The target is a type II toxin-antitoxin system VapC family toxin from a Chloroflexota bacterium: MALVVLDASVIIAFRDPADALHARAVTAFRAHVSDAFVLPASVYAEALIGPMRHGPQEVASLEQFIADFAMQIIPLTPDIARHAASLRARTPSLRLPDAFVLATGDSLGVGSVLTGDAAWLKFSPRAVLI

The starting binder is a 120-residue nanobody (VHH): DVQLVESGGGLVQPGGSLRLSCAASGDLSGLIYMGWYRQAPGKQRELVATIFKSGIPLYADSVKGRFTISRDNAKNTVYLQMNSLRPEDTAVYYCNARFKIGPLSFYDYWGQGTLVTVSS

A model of the two together, with the target as the first chain:
Amino acid sequence: MALVVLDASVIIAFRDPADALHARAVTAFRAHVSDAFVLPASVYAEALIGPMRHGPQEVASLEQFIADFAMQIIPLTPDIARHAASLRARTPSLRLPDAFVLATGDSLGVGSVLTGDAAWLKFSPRAVLI
Amino acid sequence: DVQLVESGGGLVQPGGSLRLSCAASGDLSGLIYMGWYRQAPGKQRELVATIFKSGIPLYADSVKGRFTISRDNAKNTVYLQMNSLRPEDTAVYYCNARFKIGPLSFYDYWGQGTLVTVSS
């Protein structure tokens, strides 16, 4: 059993059948169903924006999805934030929200960080493009 | 403690159908999902289908459209309806139940396995 961090693009793609990455997100979730999913608090916030715009039923739908996959939400601690700042400082093209996700993965020693953004392959050896 | 009791395996001709059952008993608090894996000779165990506590299913591509997983919550039993069976479906089928026992801690229970043979 490995720890697997999810980027928001993967969650959004899985939950939207019209998303261009939907089929790839489904395959990724299936491949890791017996692993442990980690949801950084920043990704949780990003995933909530759309549902909050659509209303409480969509928020409840996202919460049920998180519960079904037993995802563990990981807070942004000072140690994670300091590490994210270091990653960002060394890498001008790495956006701070993405640095939070990668730093969460580093802090937990995860096996992989799943993303729909190929740019992450340059930023982390843990990054896996779906 | 949790026990999984499987039934329904057997010999069937190509194109035929079988229905597997797995009854779970014991303390089911923390159950995330139940499902089926299979292992053919010389191959690694692979996911066939899983059904989450909410009723949402997830299927391997090789069985999608042919197999259906379902759950009877009153009986704590999951079923795998296997239609249009092919020789490549020949394997030992294992029932699986996964429990969350901590924030990042899980435990898997496994059945004994039931043999499905698809042959002329």

The site spans target helix residues R30, Q64, D68 and F69, loop residues M1, V33, S34, D35 and A70, and strand residues L3, A36 and Q72. The binder's CDR2 lies mainly against the helices, CDR1 meets the loops, and CDR3 covers loops and strands. Numbering is sequential along each chain and follows no antibody scheme.

All structures and changes in binding here are computed, not measured. Each step makes one or more swaps in the template, the best design so far, and is compared with it.

Step 1. The F106R variant shows poorer predicted binding. In CDR3, F106 rests against target M1, A36 and A70. Arginine gives up that packing for a hydrogen bond to the A70 backbone, and some CDR2 contacts shift as well. The new bond apparently does not repay the loss of an aromatic ring on this nonpolar patch, and the starting design remains the template.

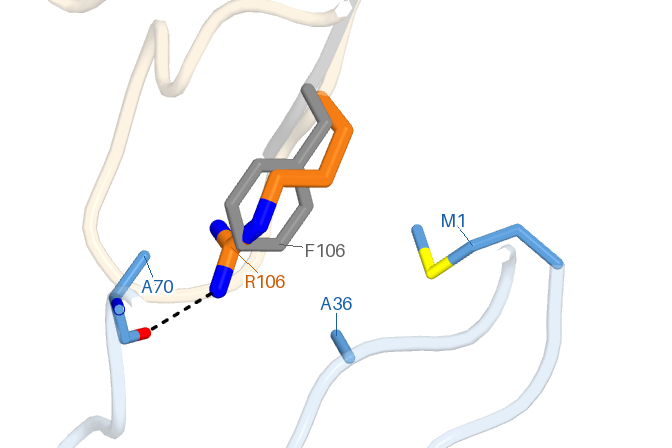
F106R beside target M1, A36 and A70, with the old side chain in gray, the new one in orange and target residues in blue. In every panel, a dashed line is a polar contact in that particular model; the text follows the consensus of the predictions, so the two can differ.

Step 2. If K100S is tested, it should come out far behind the template. K100, in CDR3, hydrogen bonds to target Q72. Serine makes no lasting contact, and binder P103 also loses its packing against Q72. Serine is probably too short to span the gap that lysine bridges, so K100 stays.

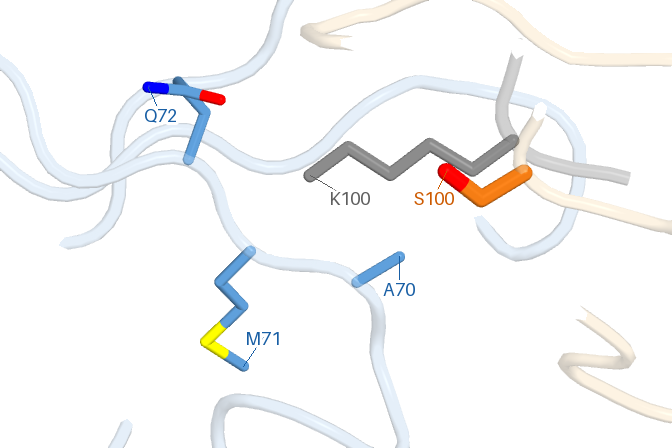
K100S with target A70, M71 and Q72.

Step 3. After S54P, the predicted affinity for the target is much lower. S54, in CDR2, sits against target Q64 and hydrogen bonds to target D68. The variant cannot be placed reliably on the target, so its contacts are unknown. Proline removes the hydroxyl and constrains the backbone, either of which could explain the loss.

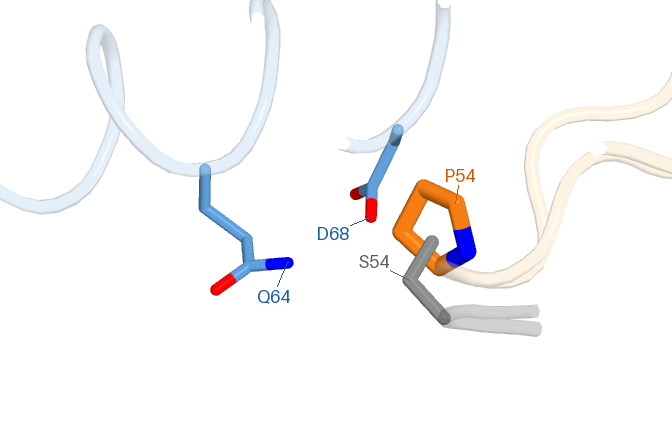
S54P with target Q64 and D68.

Step 4. The effect of L58I+R98K on modelled binding is strongly detrimental. In the template, CDR2 residue L58 lies against target R30 and V33, while CDR3 residue R98 rests on target S34 and hydrogen bonds to the backbone of S34 and D35. The variant yields no trustworthy complex, and this step alone cannot divide the blame between the swaps. Neither is kept.

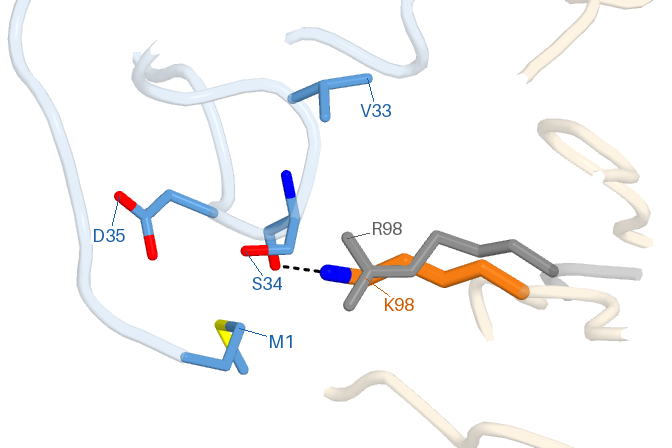
The R98K swap of this pair, with target M1, V33, S34 and D35.

Step 5. Carrying R98S, the binder is predicted to be greatly impaired relative to the template. No dependable binding position emerges. Serine can donate a hydrogen bond, but it probably falls well short of the target backbone at S34 and D35 that arginine reaches.

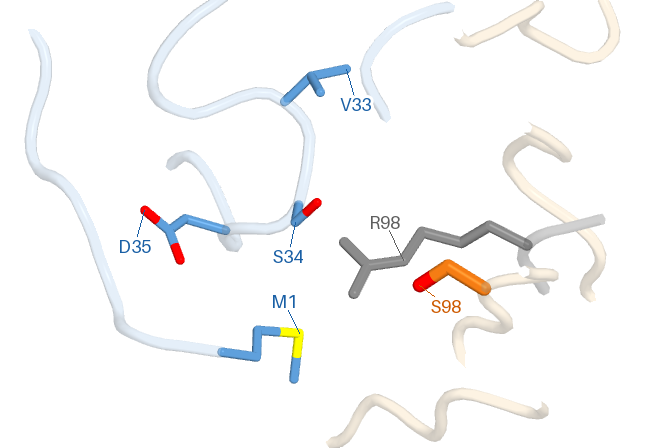
R98S with target M1, V33, S34 and D35.

Step 6. The R98K variant shows far poorer computed binding, again without a well-defined complex. This swap is therefore enough for a large loss without L58I. Lysine keeps the positive charge and much of the length, which suggests that the target loop needs arginine's flat guanidinium group, able to donate hydrogen bonds to neighboring backbone carbonyls at once.

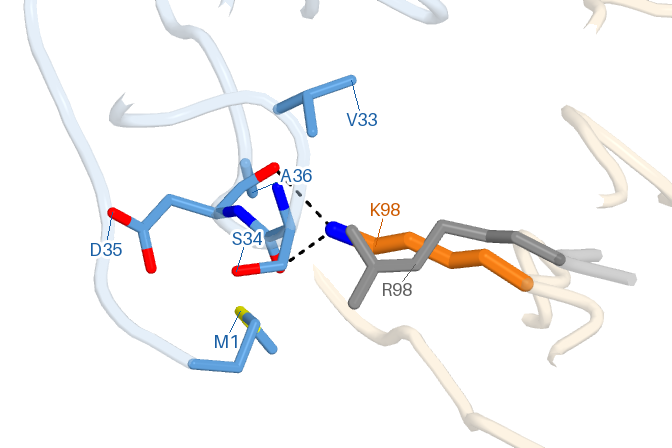
R98K alone, with target M1, V33, S34, D35 and A36.

Step 7. If S54H is tested, it is expected to fall far behind the template. The serine contacts with target Q64 and D68 give way to an uncertain placement of the whole binder. Histidine can hydrogen bond and lacks proline's backbone constraint, so its ring may simply be too large for this spot.

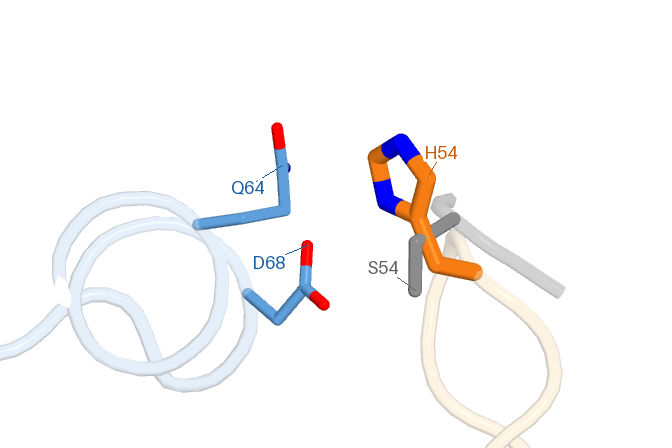
S54H with target Q64 and D68.

Step 8. After L104P, the modelled affinity is much lower. L104, in CDR3, lies against the target strand residues L3 and Q72, whereas the variant has no reliable fit. Proline offers less nonpolar reach and may also bend the loop away from the strands. The template is still the starting design.

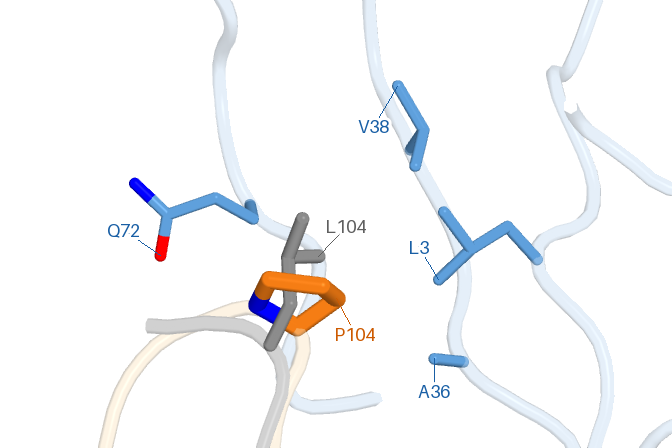
L104P, laid onto the earlier design's pose, with target L3, A36, V38 and Q72.

Step 9. The predicted effect of K53Q+Y107E on binding is favorable, and the pair enters the template. Neither K53 in CDR2 nor Y107 in CDR3 has a persistent target contact beforehand. Afterwards, Q53 only grazes target D68, and E107 still has no partner. Nearby, binder S54 gains a backbone hydrogen bond to D68, and binder L58 moves from target R30 and V33 to target F14 and F69. The gain may come from this reseating of CDR2, but neither swap can be credited separately.

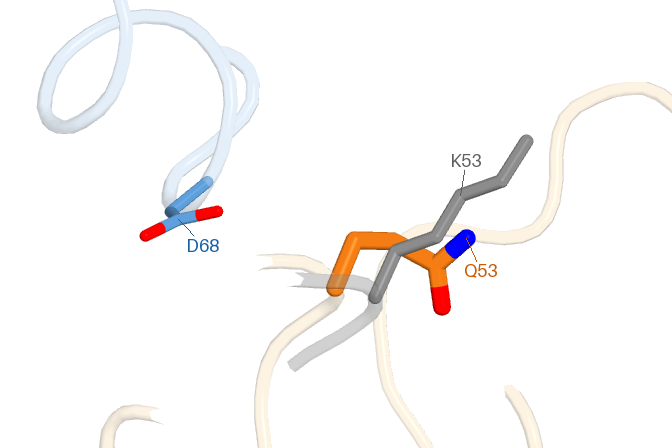
The K53Q swap of this pair, with target D68.

Step 10. Carrying P103I, the binder is essentially unchanged in predicted binding. Proline and isoleucine at this CDR3 position both lean on target Q72. Binder L104 picks up a contact with target V38, without a clear benefit. The loop does not seem to depend on proline's rigidity here, but the template keeps P103.

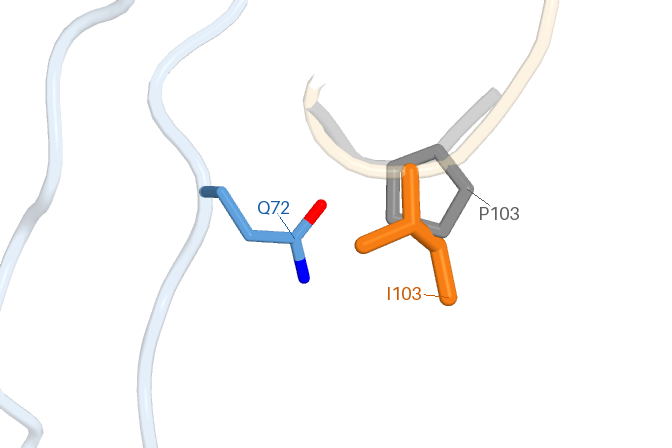
P103I with target Q72.

Step 11. The I101R variant shows about the same modelled binding as the template. Neither side chain at this CDR3 position holds a contact with the target, which probably explains why exchanging a nonpolar group for a charged one matters so little. The swap is not carried forward.

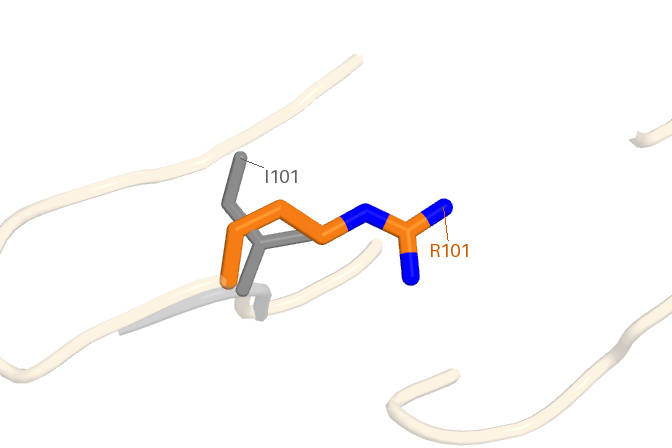
I101R, with no target residue close enough to be drawn.

Step 12. If F52M+R98L is tested, it should finish far behind the template. F52, in CDR2, nestles against target V33, D68 and F69, and binder R98 in this template hydrogen bonds to the target backbone at V33, S34 and D35. The variant's position on the target is unresolved. A leucine side chain cannot make those bonds, which may be explanation enough given the earlier R98 swaps, so the cost of F52M itself is unknown.

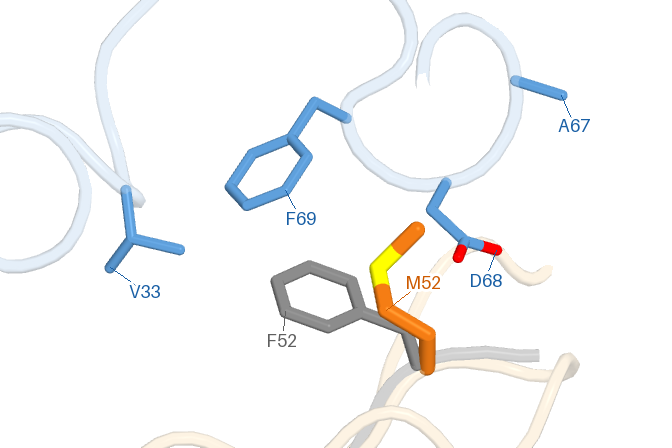
The F52M swap of this pair, laid onto the earlier design's pose, with target V33, A67, D68 and F69.

Step 13. After F52L+L58P, the computed affinity is much lower. Binder F52 and L58 both touch target F69 in the template, with L58 also reaching target F14. There is no credible complex from which to read new contacts. Losing the ring at binder position 52 may thin the nonpolar packing, and proline at 58 may distort CDR2, but the two effects cannot be separated.

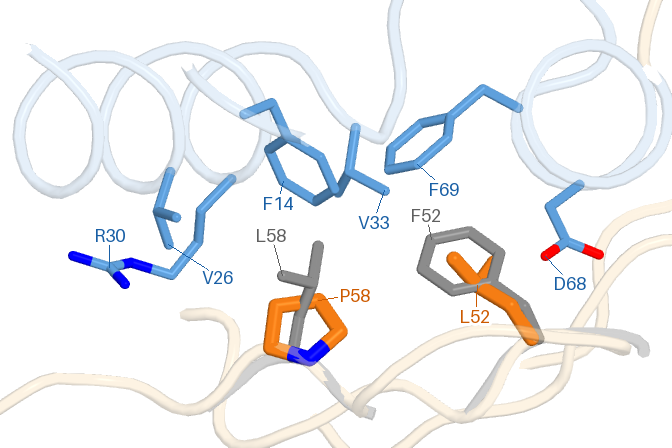
F52L+L58P, laid onto the earlier design's pose, with target F14, V26, R30, V33, D68 and F69.

Step 14. The effect of F106L on predicted binding is strongly detrimental. Leucine keeps the contacts with target M1 and A36 but loses A70. Across the interface, binder F52 loses target V33, and binder L58 leaves target F14 and F69 for R30. Together with F106R, this suggests that the ring's size and shape help seat the binder, and that being nonpolar is not sufficient.

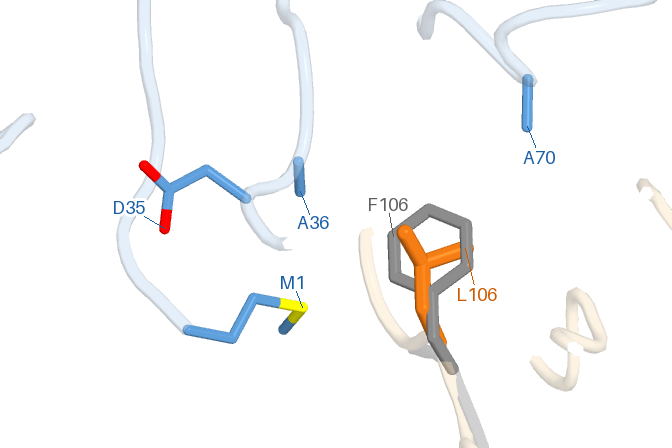
F106L with target M1, D35, A36 and A70.

Step 15. Carrying I56L, the binder is improved in predicted binding and becomes the template. I56, in CDR2, only brushes target D68, whereas leucine settles against target F69. The two side chains are the same size, but leucine branches farther from the backbone, which plausibly brings its methyl groups onto the aromatic ring.

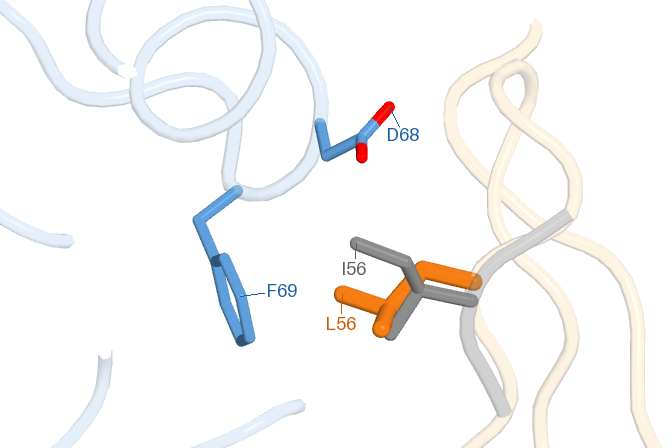
I56L with target D68 and F69.

Step 16. The S54D variant shows far poorer modelled binding. In the template, S54 touches target Q64 and makes both side-chain and backbone hydrogen bonds with target D68. With aspartate, no convincing arrangement is found. It would put a negative charge beside D68 in place of a hydroxyl donor. Proline, histidine and aspartate all lose heavily here, consistent with a need for a small, neutral hydrogen bond donor.

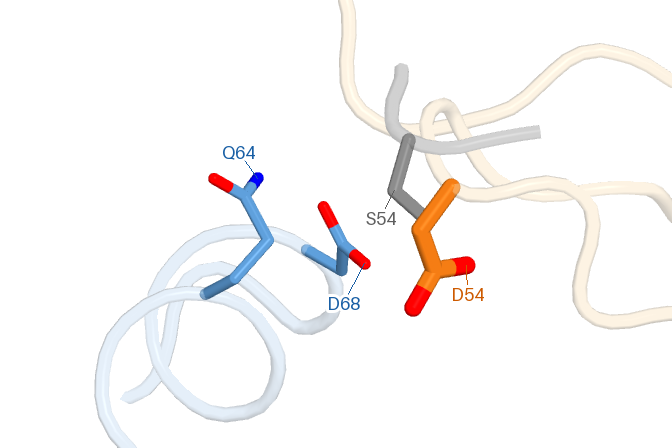
S54D with target Q64 and D68.

Step 17. If P57T is tested, it should come out ahead of the template, and the swap is kept. Neither proline nor threonine at this CDR2 position has a stable target contact, so the contacts do not explain the gain. One possibility is that a freer backbone helps the flanking binder residues L56 and L58 settle.

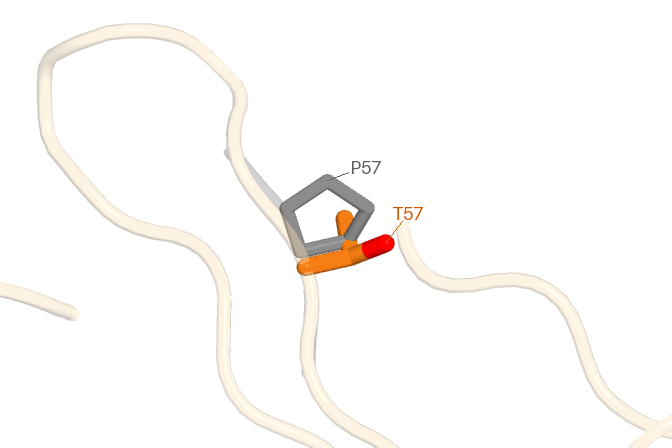
P57T, with no target residue close enough to be drawn.

Step 18. After R98N, the expected affinity is much lower, and the template keeps arginine. Asparagine only skims target M1, and the hydrogen bonds to the target backbone at V33, S34 and D35 are gone. Like serine and lysine, it can donate hydrogen bonds but seems to lack arginine's combination of reach and geometry.

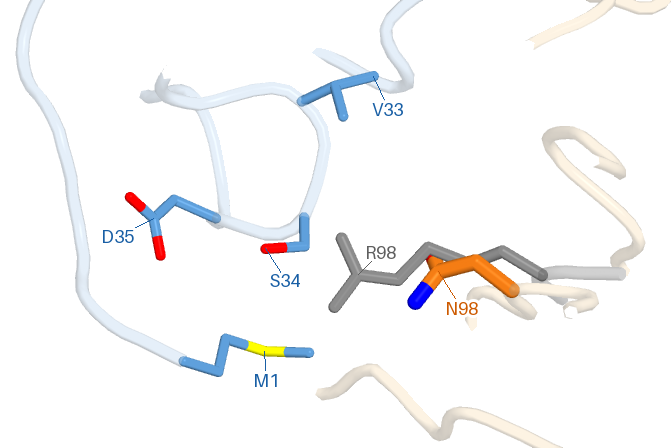
R98N with target M1, V33, S34 and D35.

The best design overall carries K53Q+I56L+P57T+Y107E: DVQLVESGGGLVQPGGSLRLSCAASGDLSGLIYMGWYRQAPGKQRELVATIFQSGLTLYADSVKGRFTISRDNAKNTVYLQMNSLRPEDTAVYYCNARFKIGPLSFEDYWGQGTLVTVSS

It is predicted to bind far better than the starting design, and its interface is modelled with confidence. Binder L56 and L58 both lie against target F14 and F69, and L58 also touches target R30.

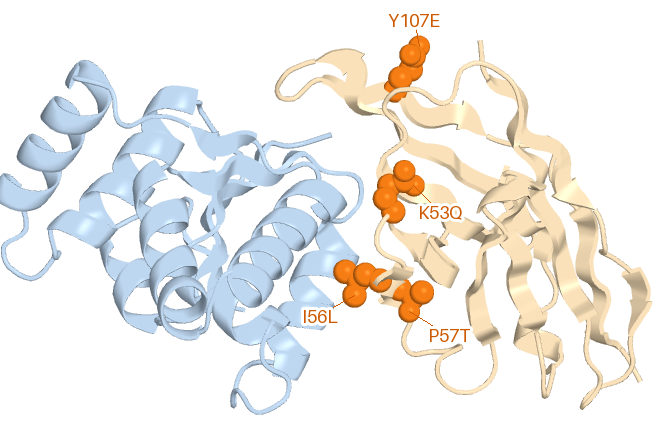
The whole final complex, with the target in pale blue, the binder in pale orange and the side chains that differ from the start as orange spheres.

The predictions favor a binder that holds this target through both CDR2 and CDR3. In CDR3, they favor arginine at 98 for the target backbone from V33 to D35, a long donor such as lysine at 100 for target Q72, leucine at 104 for target L3, V38 and Q72, and phenylalanine at 106 for target M1, A36 and A70. In CDR2, they favor serine at 54 beside target D68, leucine at 56 against target F14 and F69, and threonine over proline at 57. Binder F52 and L58 complete that nonpolar cluster, though neither is swapped alone, and K53Q+Y107E is supported only as a pair.

Other binder contacts persist but go untested: I32 with target A70, Y33 with target V33, and L47, Y59 and D61 with target R30. D61 forms a salt bridge there, while binder K64 brings a like charge close to the same arginine. Binder positions 101 and 103 tolerate the swaps tried. The predictions argue against replacing binder R98, even with lysine, shortening K100, removing the ring of F106, placing proline at 54 or 104, and putting bulk or negative charge at 54.